# Designing a nanobody against rare lipoprotein A

How does a binder grip a surface where greasy side chains sit among long, flexible polar ones? This site on rare lipoprotein A, from Enterobacterales, mixes leucines and a tyrosine with glutamines and arginines across helices, strands and a loop. Covering the nonpolar atoms is favorable, but polar groups buried alongside them need new partners to replace water.

Target sequence: MSAPAAAASGRFVVQVGAVSDQTRAQQYQQRLSQQFSVPGRVIQNGAVWRIQLGPFASKAEASALQQRLQTEAQLQSFIASAQ

Starting nanobody: QVQLQESGGGLVQTGGSLRLSCKASGRTSDILRMAWSRQAPGKQREFVASIVFINDSAYYSGSVKGRFTVSRDNAKETVYLQMNDLKPEDSAVYYCAAGDLSNIGPKPEDFPYWGRGTQVTVSS

Co-folded model of the target and the binder:
Amino acid sequence: MSAPAAAASGRFVVQVGAVSDQTRAQQYQQRLSQQFSVPGRVIQNGAVWRIQLGPFASKAEASALQQRLQTEAQLQSFIASAQ
Amino acid sequence: QVQLQESGGGLVQTGGSLRLSCKASGRTSDILRMAWSRQAPGKQREFVASIVFINDSAYYSGSVKGRFTVSRDNAKETVYLQMNDLKPEDSAVYYCAAGDLSNIGPKPEDFPYWGRGTQVTVSS
Repeated sequence: MSAPAAAASGRFVVQVGAVSDQTRAQQYQQRLSQQFSVPGRVIQNGAVWRIQLGPFASKAEASALQQRLQTEAQLQSFIASAQ
Repeated sequence: QVQLQESGGGLVQTGGSLRLSCKASGRTSDILRMAWSRQAPGKQREFVASIVFINDSAYYSGSVKGRFTVSRDNAKETVYLQMNDLKPEDSAVYYCAAGDLSNIGPKPEDFPYWGRGTQVTVSS
């Protein structure tokens, strides 16, 4: 039995932030996904909504995006497990 | 469609502190970055600091790192520049800029929106 393709195939995400407003988190995620041409998602964690890009199958792919975020947008991020 | 208004400039002695504010108004939903630049007479406009609204990532020029702090108020579309340990070479007109994630740099063409500037003068 196969899992949904995108979630099952990726083990890494690039997390960009966490905000308390779900609508703003979705807007940020959509803007980032459009600008960097990558998929993304918003996941609730308690009172905040995590903004994540990916998932990616390899840490190298996640790291490449992390570097693009830093060099193209001066935007700090970290690599996390997609879980 | 975005207007930026700087405030908080003035005269301060060497070693003193000053806090600048920049309020954005108009169609602000597309703003993802605000930045501070400065220009002294006879010099090119130079980058000072910037903040990205998504996660408050901050970036500083080497000349101000450790002395200046950029921050924002989530509720007000306002950014601040706290300037500590001021030196005469910090004297300049300070400009606020706003744009999206692709807008980086101090030049007028690097951002679509700029304020009119606020004068900071540091006396020796």

All structures and binding outcomes here are computed predictions, with no measurements behind them. Residues are numbered sequentially along each chain, not by an antibody scheme, and CDR1 to CDR3 are the nanobody's binding loops. Each candidate is made from, and compared with, the best design so far, called the baseline.

## Tyr59Arg/Ile104Tyr

The binder's Tyr59 in CDR2 and Ile104 in CDR3 both rest against target Gln74. Once these edits are made, the predicted interaction is undermined, so the baseline stays.

Arg59 hydrogen-bonds to target Gln74, while Tyr104 lies along target Glu72 to Gln74 and bonds to the Thr71 backbone. These added contacts do not explain the decline.

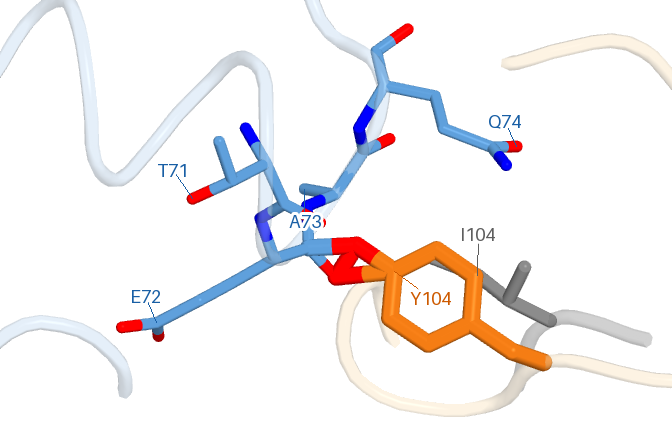
Ile104Tyr beside target Thr71 to Gln74, with the old side chain gray, the new one orange and target residues blue. In every panel, a dashed line is a polar contact in that particular model; some don't hold up in repeat predictions, and the text doesn't count them.

## Leu101His

Leu101 in CDR3 sits against target Leu32, Gln35 and Ala73. The modelled interaction of the histidine variant loses much of its strength against the baseline.

No reliable pose emerges. A polar ring may be a poor substitute for leucine on this partly greasy patch.

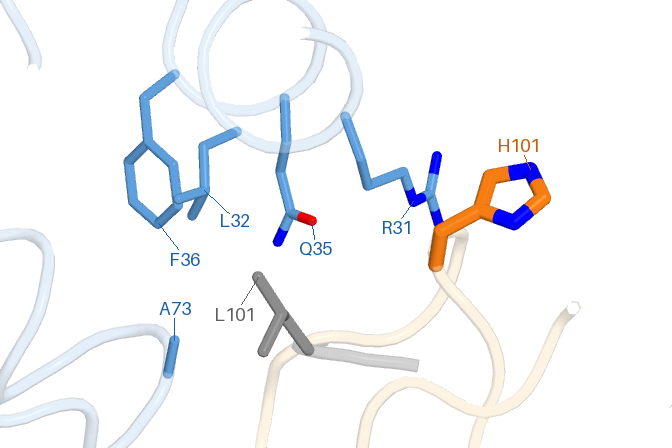
Leu101His laid onto the earlier pose, near target Leu32, Gln35 and Ala73.

## Leu101Asn

The same binder leucine, beside target Leu32 and Ala73, becomes asparagine. This candidate is predicted to be a far weaker hit than the baseline.

Its placement is uncertain too. Asparagine is close to leucine in shape, which suggests that nonpolar character matters here.

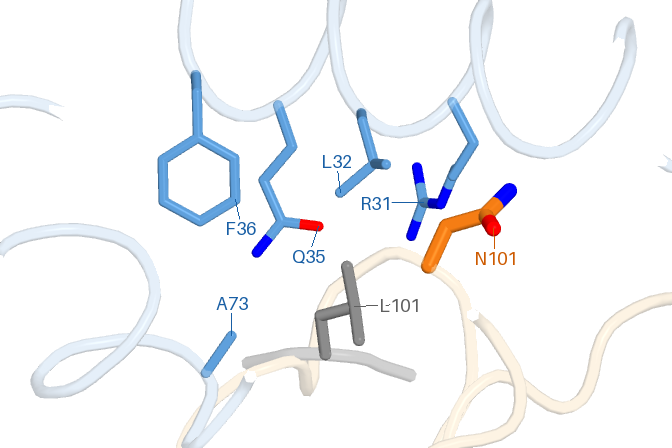
Leu101Asn laid onto the earlier pose, near target Leu32, Gln35 and Ala73.

## Asn55Ile/Ser57Asp

In CDR2, Asn55 hydrogen-bonds to the backbone of target Val16 and Gln76, and Ser57 also bonds to the latter. Per the model, the pair of edits probably lowers affinity sharply.

There is no dependable structure to inspect. Isoleucine's side chain cannot hydrogen-bond and aspartate introduces a charge, so either could be responsible.

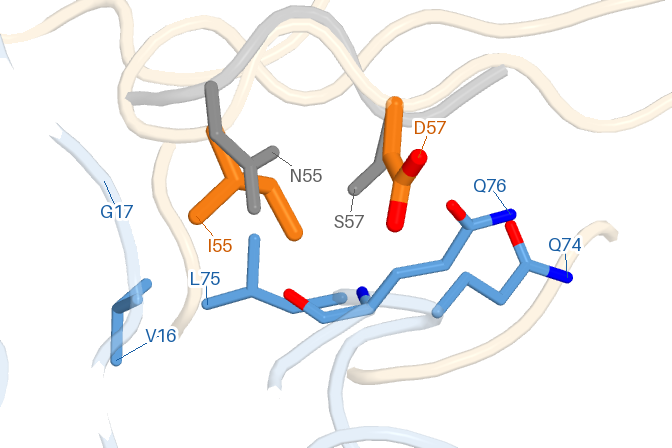
Asn55Ile/Ser57Asp laid onto the earlier pose, near target Val16 and Gln76.

## Ser50Asp/Leu101Phe

Ser50 in CDR2 hydrogen-bonds to target Gln74, while binder Leu101 meets target Leu32, Gln35 and Ala73. Introduced together, the edits give a predicted affinity that is severely compromised.

The complex cannot be modelled with confidence. The ring may be too bulky, or the new charge costly to bury.

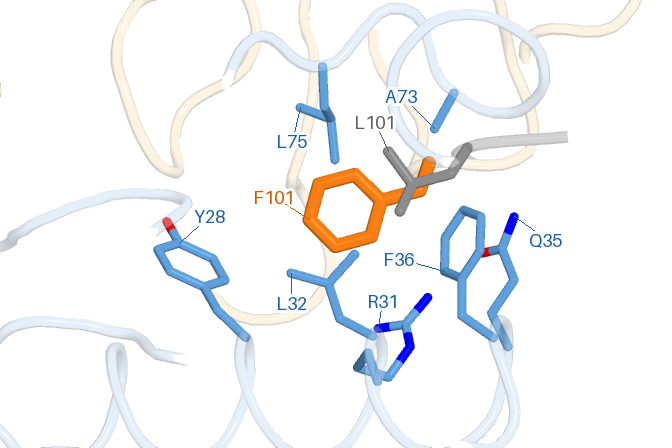
Leu101Phe among target Tyr28, Leu32, Gln35 and Ala73.

## Ile54Gly

Ile54 in CDR2 leans on target Tyr28 and Leu32. The computed verdict on glycine here: strongly affinity-reducing.

No convincing pose results. Glycine removes nonpolar surface and loosens the backbone, both plausible costs.

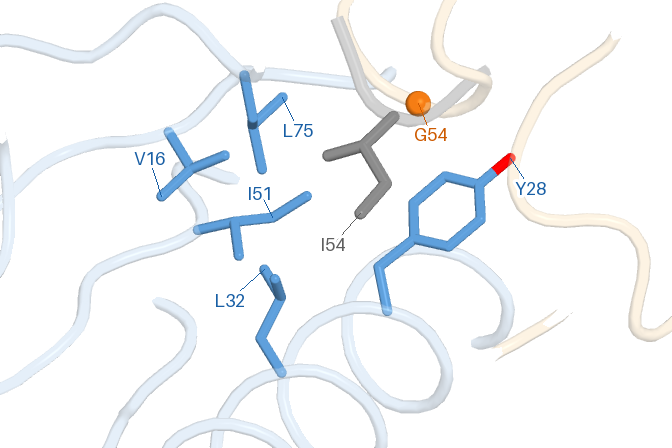
Ile54Gly laid onto the earlier pose, near target Val16, Tyr28 and Leu32.

## Arg33Leu

Arg33 in CDR1 hydrogen-bonds to target Gln74 and the Ala73 backbone. Once it becomes leucine, the predicted interaction is badly undermined.

The binding geometry is unresolved, but leucine has no side-chain donors, so losing those bonds is a likely cause.

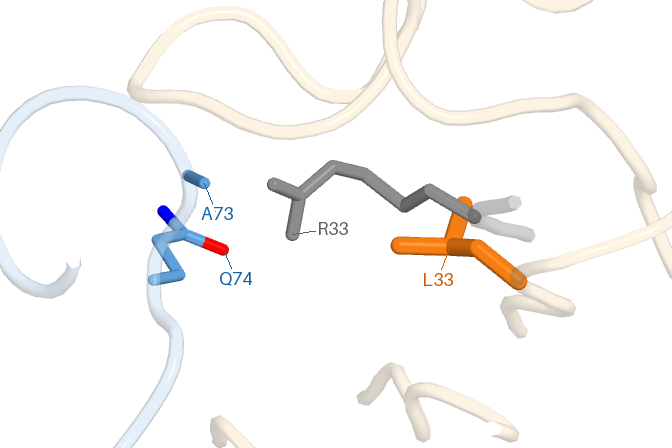
Arg33Leu beside target Ala73 and Gln74.

## Phe111Tyr

Phe111 in CDR3 has no consistent contact with the target. The tyrosine variant roughly keeps the baseline's modelled strength and is not adopted.

Tyr111 finds no lasting partner either, so its hydroxyl probably matters little to the interface.

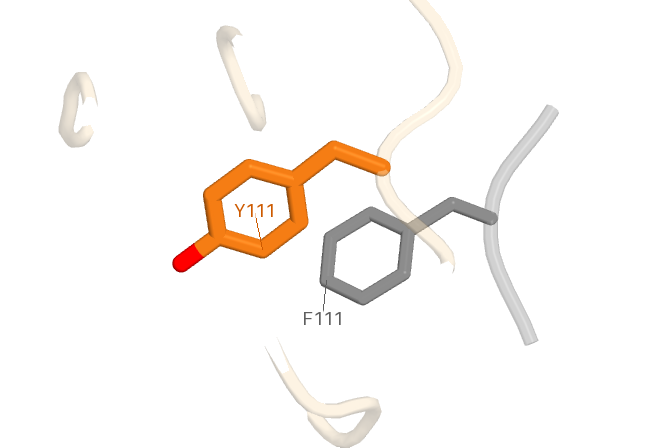
Phe111Tyr, with no target residue close enough to draw.

## Ser57Tyr/Leu101Ser

Binder Ser57 bonds to the target's Gln76 backbone, and binder Leu101 covers the patch around target Leu32. With both edits, the nanobody is expected to be a much weaker hit, leaving the starting design as the baseline.

Tyr57 touches and hydrogen-bonds to target Gln76, while Ser101 sits by target Tyr28 and Arg31. Losing the leucine is a reasonable suspect given the earlier single edits, though this pair cannot isolate it.

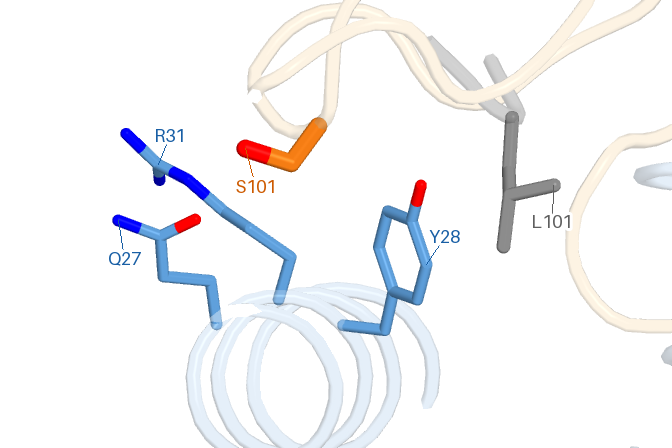
Leu101Ser near target Gln27, Tyr28 and Arg31, with the old binder laid onto the new pose.

## Leu32Phe

The binder's own Leu32, in CDR1, touches target Tyr28 and Arg31. Per the model, phenylalanine here probably boosts affinity, and this candidate becomes the baseline.

Phe32 keeps target Tyr28 and trades Arg31 for Leu75. The larger, rigid ring appears to bridge hydrophobic side chains on the target's helix and loop.

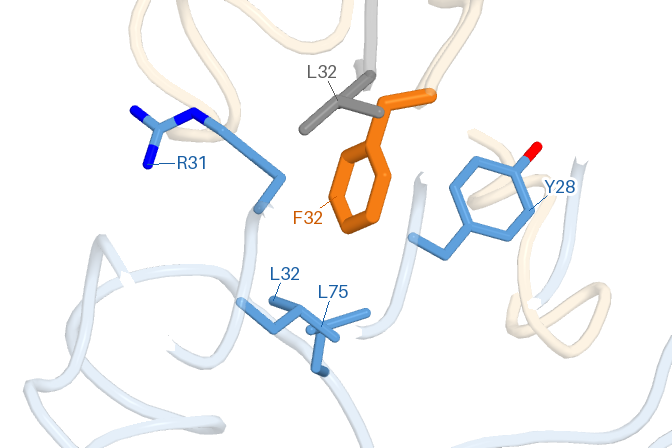
Leu32Phe among target Tyr28, Arg31, Leu32 and Leu75.

## Ile31Val/Phe32Tyr

In CDR1, the Ile31 backbone hydrogen-bonds to target Tyr28, and Phe32 spans target Tyr28 and Leu75. Introduced into the binder, these edits leave computed affinity heavily compromised.

Val31 only grazes target Arg24 and Tyr28, and Tyr32 loses target Leu75. New hydrogen bonds to target Ala18, Arg24 and Gln74 do not compensate. A hydroxyl may be unwelcome beside the leucine, but valine could share the blame.

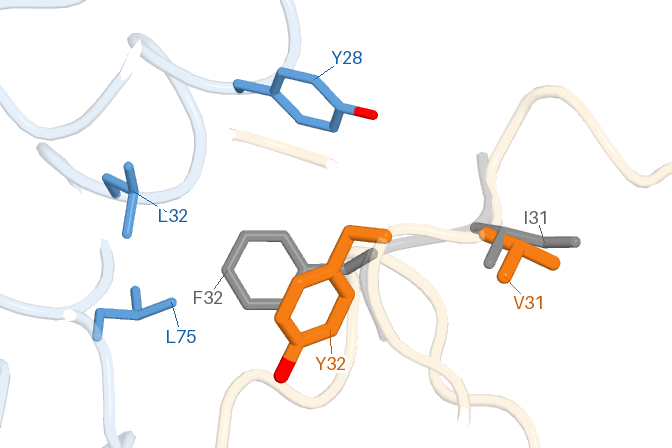
Ile31Val/Phe32Tyr near target Tyr28, Leu32 and Leu75.

## Phe32Met

Methionine replaces the binder ring that links target Tyr28 and Leu75. The prediction for this edit: strongly affinity-reducing.

Met32 retains only target Tyr28, and binder Leu101 loses its contact with target Arg31. Hydrophobicity alone seems insufficient, since a flexible chain does not reproduce the ring's broad face.

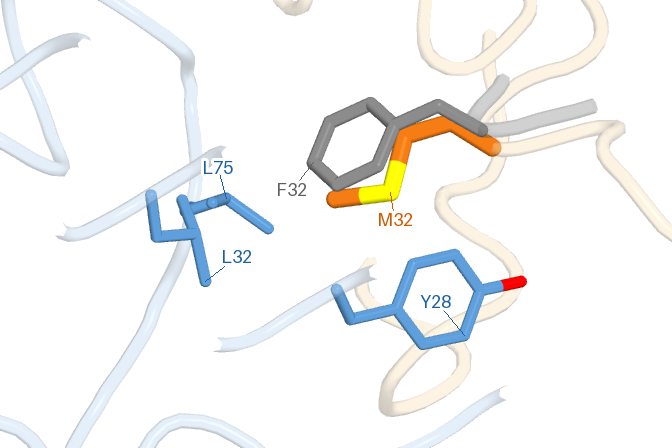
Phe32Met near target Tyr28, Leu32 and Leu75.

## Ser57Gly/Gly99Gln

Binder Ser57 now rests on target Gln76, while Gly99 in CDR3 has no regular target partner. Once both edits are made, the predicted interaction is strengthened, and both are carried forward.

Gly57 merely brushes target Gln76, and Gln99 makes no stable contact. Elsewhere, binder Ser29 and Arg33 gain hydrogen bonds to target Arg24 and the Gln74 backbone, respectively, and binder Ile54 reaches target Gly17. Binder Val52 lets go of target Leu75, as Ile104 does of target Gln35. The loops may be settling differently, but neither edit can be credited alone.

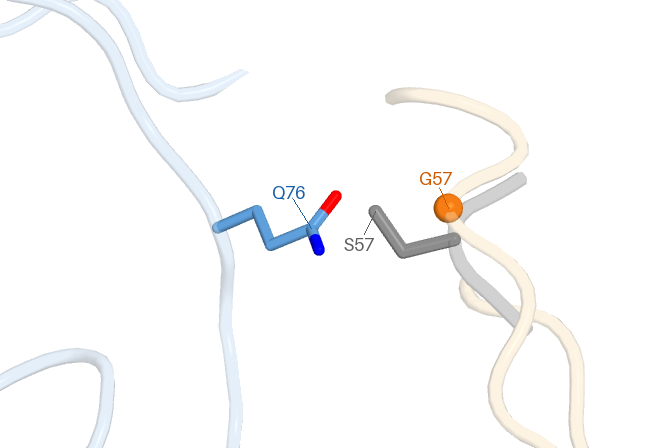
Ser57Gly beside target Gln76.

## Thr28Ile/Tyr59Lys

Thr28 in CDR1 skims target Arg24, while binder Tyr59 lies against target Gln74 and Gln76 and bonds to their backbone. This candidate is predicted to be a comparable hit, and the baseline stands.

Ile28 remains peripheral, Lys59 hardly reaches target Gln74, and binder Pro106 loses target Ala73. The contacts do not explain why these losses cost so little.

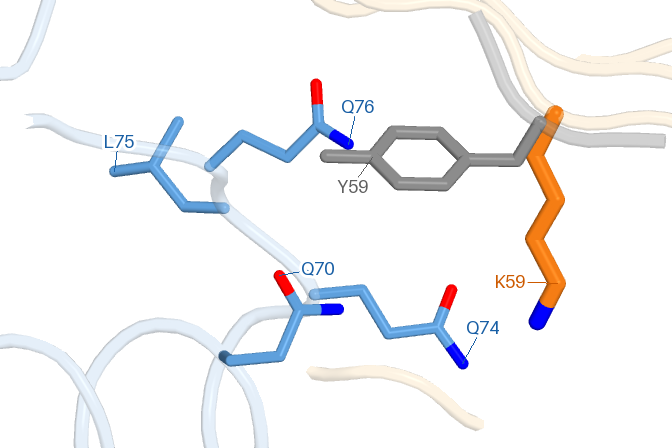
Tyr59Lys near target Gln70, Gln74 and Gln76.

## Val52Asn

Val52 in CDR2 is now only in glancing contact with target Gln74 and Leu75. Per the model, asparagine probably raises affinity, and the edit joins the baseline.

Asn52 settles against target Leu75. Binder Ile104 gains target Arg31, binder Ile54 loses target Gly17 and Val19, and framework Arg72 approaches the like-charged target Arg24. A small amide may suit a spot bordered by both leucine and polar groups, although no new hydrogen bond appears to confirm this.

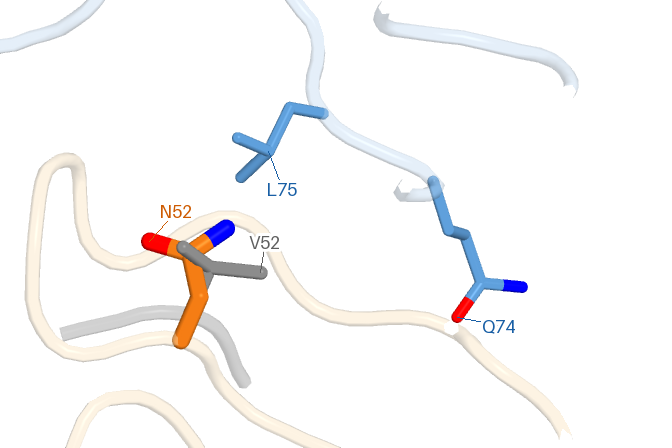
Val52Asn beside target Gln74 and Leu75.

## Arg33His

Binder Arg33 now hydrogen-bonds to the backbone of target Ala73 and Gln74. Introducing histidine gives a predicted affinity that is greatly compromised.

His33 holds target Gln74 but loses the Ala73 bond. Binder Ser50 and Ala58 gain hydrogen bonds, while Ile54 and Pro106 lose some packing. Together with the leucine result, this suggests that arginine's reach and multiple donors both matter.

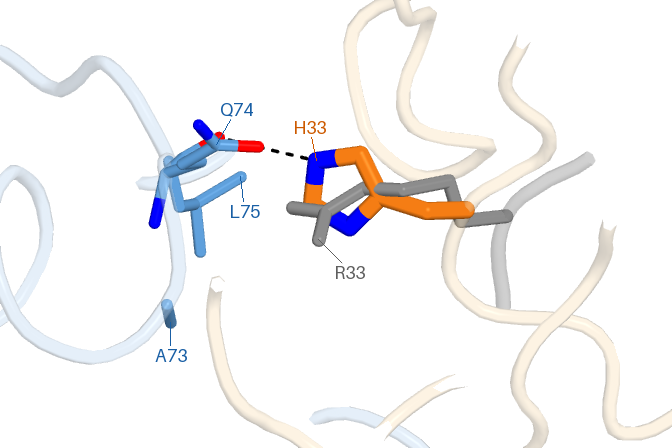
Arg33His beside target Ala73, Gln74 and Leu75.

## Ser29Trp/Phe32Lys

In CDR1, the Ser29 backbone bonds to target Arg24, and Phe32 bridges target Tyr28 and Leu75. The computed verdict on the pair: strongly affinity-reducing.

Trp29 keeps that bond, lies on target Asp21 and Arg24, and bonds to Gln27. Lys32, however, scarcely meets target Tyr28, and binder Arg33 loses its bond to target Gln74. Losing the aromatic bridge probably outweighs the additions, though the edits are not separated.

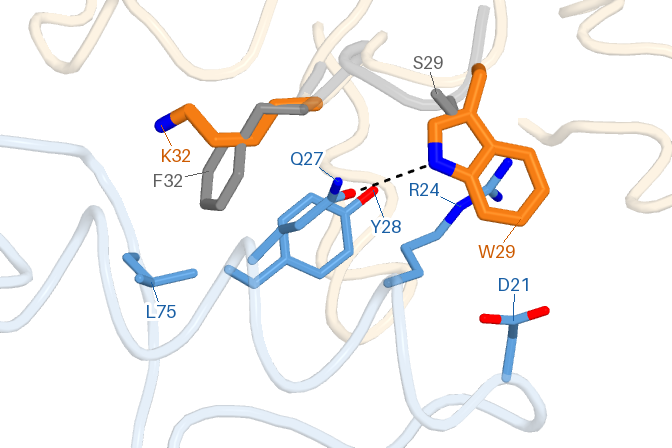
Ser29Trp/Phe32Lys near target Asp21, Arg24, Gln27 and Tyr28.

## Ile54Pro

Binder Ile54 now touches target Val16, Tyr28 and Ile51, with a backbone-to-backbone hydrogen bond to Ala18. Once proline is in place, the modelled interaction is about preserved, and the baseline keeps isoleucine.

Pro54 retains target Tyr28 and the Ala18 bond. Binder Phe32 adds target Leu32, and binder Asn52 bonds to target Gln74 and Gln76. Unlike glycine in the earlier background, proline offers nonpolar surface and rigidity, which may explain the tolerance.

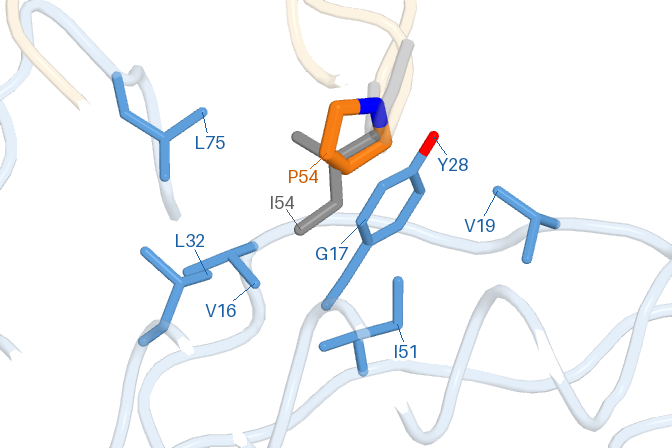
Ile54Pro among target Val16, Tyr28 and Ile51.

## Asn52Gln/Asn103Ser

Binder Asn52 rests on target Leu75, and Asn103 in CDR3 lightly touches target Arg31 and Gln35. This variant's predicted interaction loses strength against the baseline.

Gln52 keeps target Leu75 and adds a bond to the Gln74 backbone, while Ser103 just grazes target Arg31. The contacts offer no clear explanation.

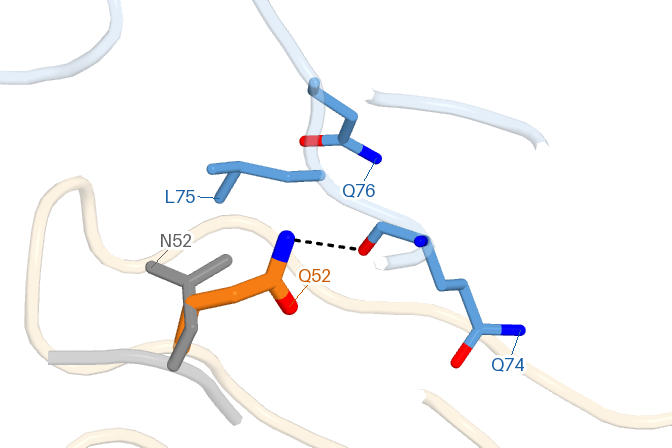
Asn52Gln beside target Gln74, Leu75 and Gln76.

## What this target wants from a binder

The best design is Leu32Phe/Val52Asn/Ser57Gly/Gly99Gln. It is predicted to bind far better than the starting nanobody, with a confidently modelled interface.

Final sequence: QVQLQESGGGLVQTGGSLRLSCKASGRTSDIFRMAWSRQAPGKQREFVASINFINDGAYYSGSVKGRFTVSRDNAKETVYLQMNDLKPEDSAVYYCAAQDLSNIGPKPEDFPYWGRGTQVTVSS

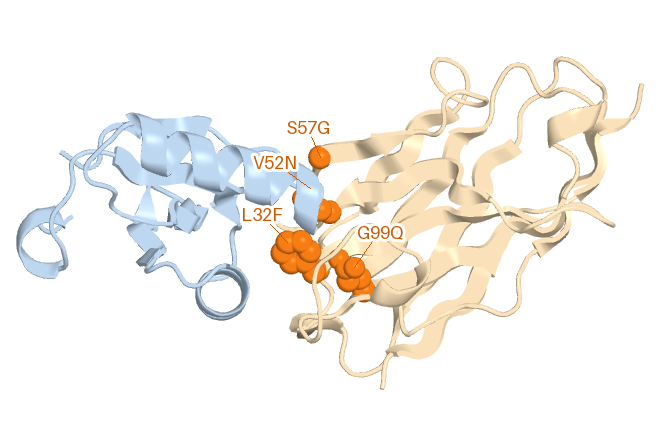
The final complex, with the target pale blue, the binder pale orange and side chains that differ from the start as orange spheres.

The predictions favor a hydrophobic center around target Tyr28 and Leu75. Binder position 32 does best with phenylalanine, the only residue tried there that reaches both. Position 54 accepts isoleucine or proline. Position 101 favors leucine, which ends up against target Gln27, Tyr28 and Arg31.

Around that center, they favor polar side chains that engage the target's backbone: binder Arg33 at target Ala73 and Gln74, and probably binder Asn55 at target Val16 and Gln76. Asparagine is preferred to valine at binder position 52, and Gly57 with Gln99 helps as a pair. Binder positions 28, 59 and 111 tolerate some change.

The edits to avoid, by these predictions, are polar residues at binder position 101, glycine at 54, and replacements that shorten Arg33 or break the Phe32 bridge. Extra contacts alone are a poor guide, since several candidates gain hydrogen bonds and still lose predicted affinity.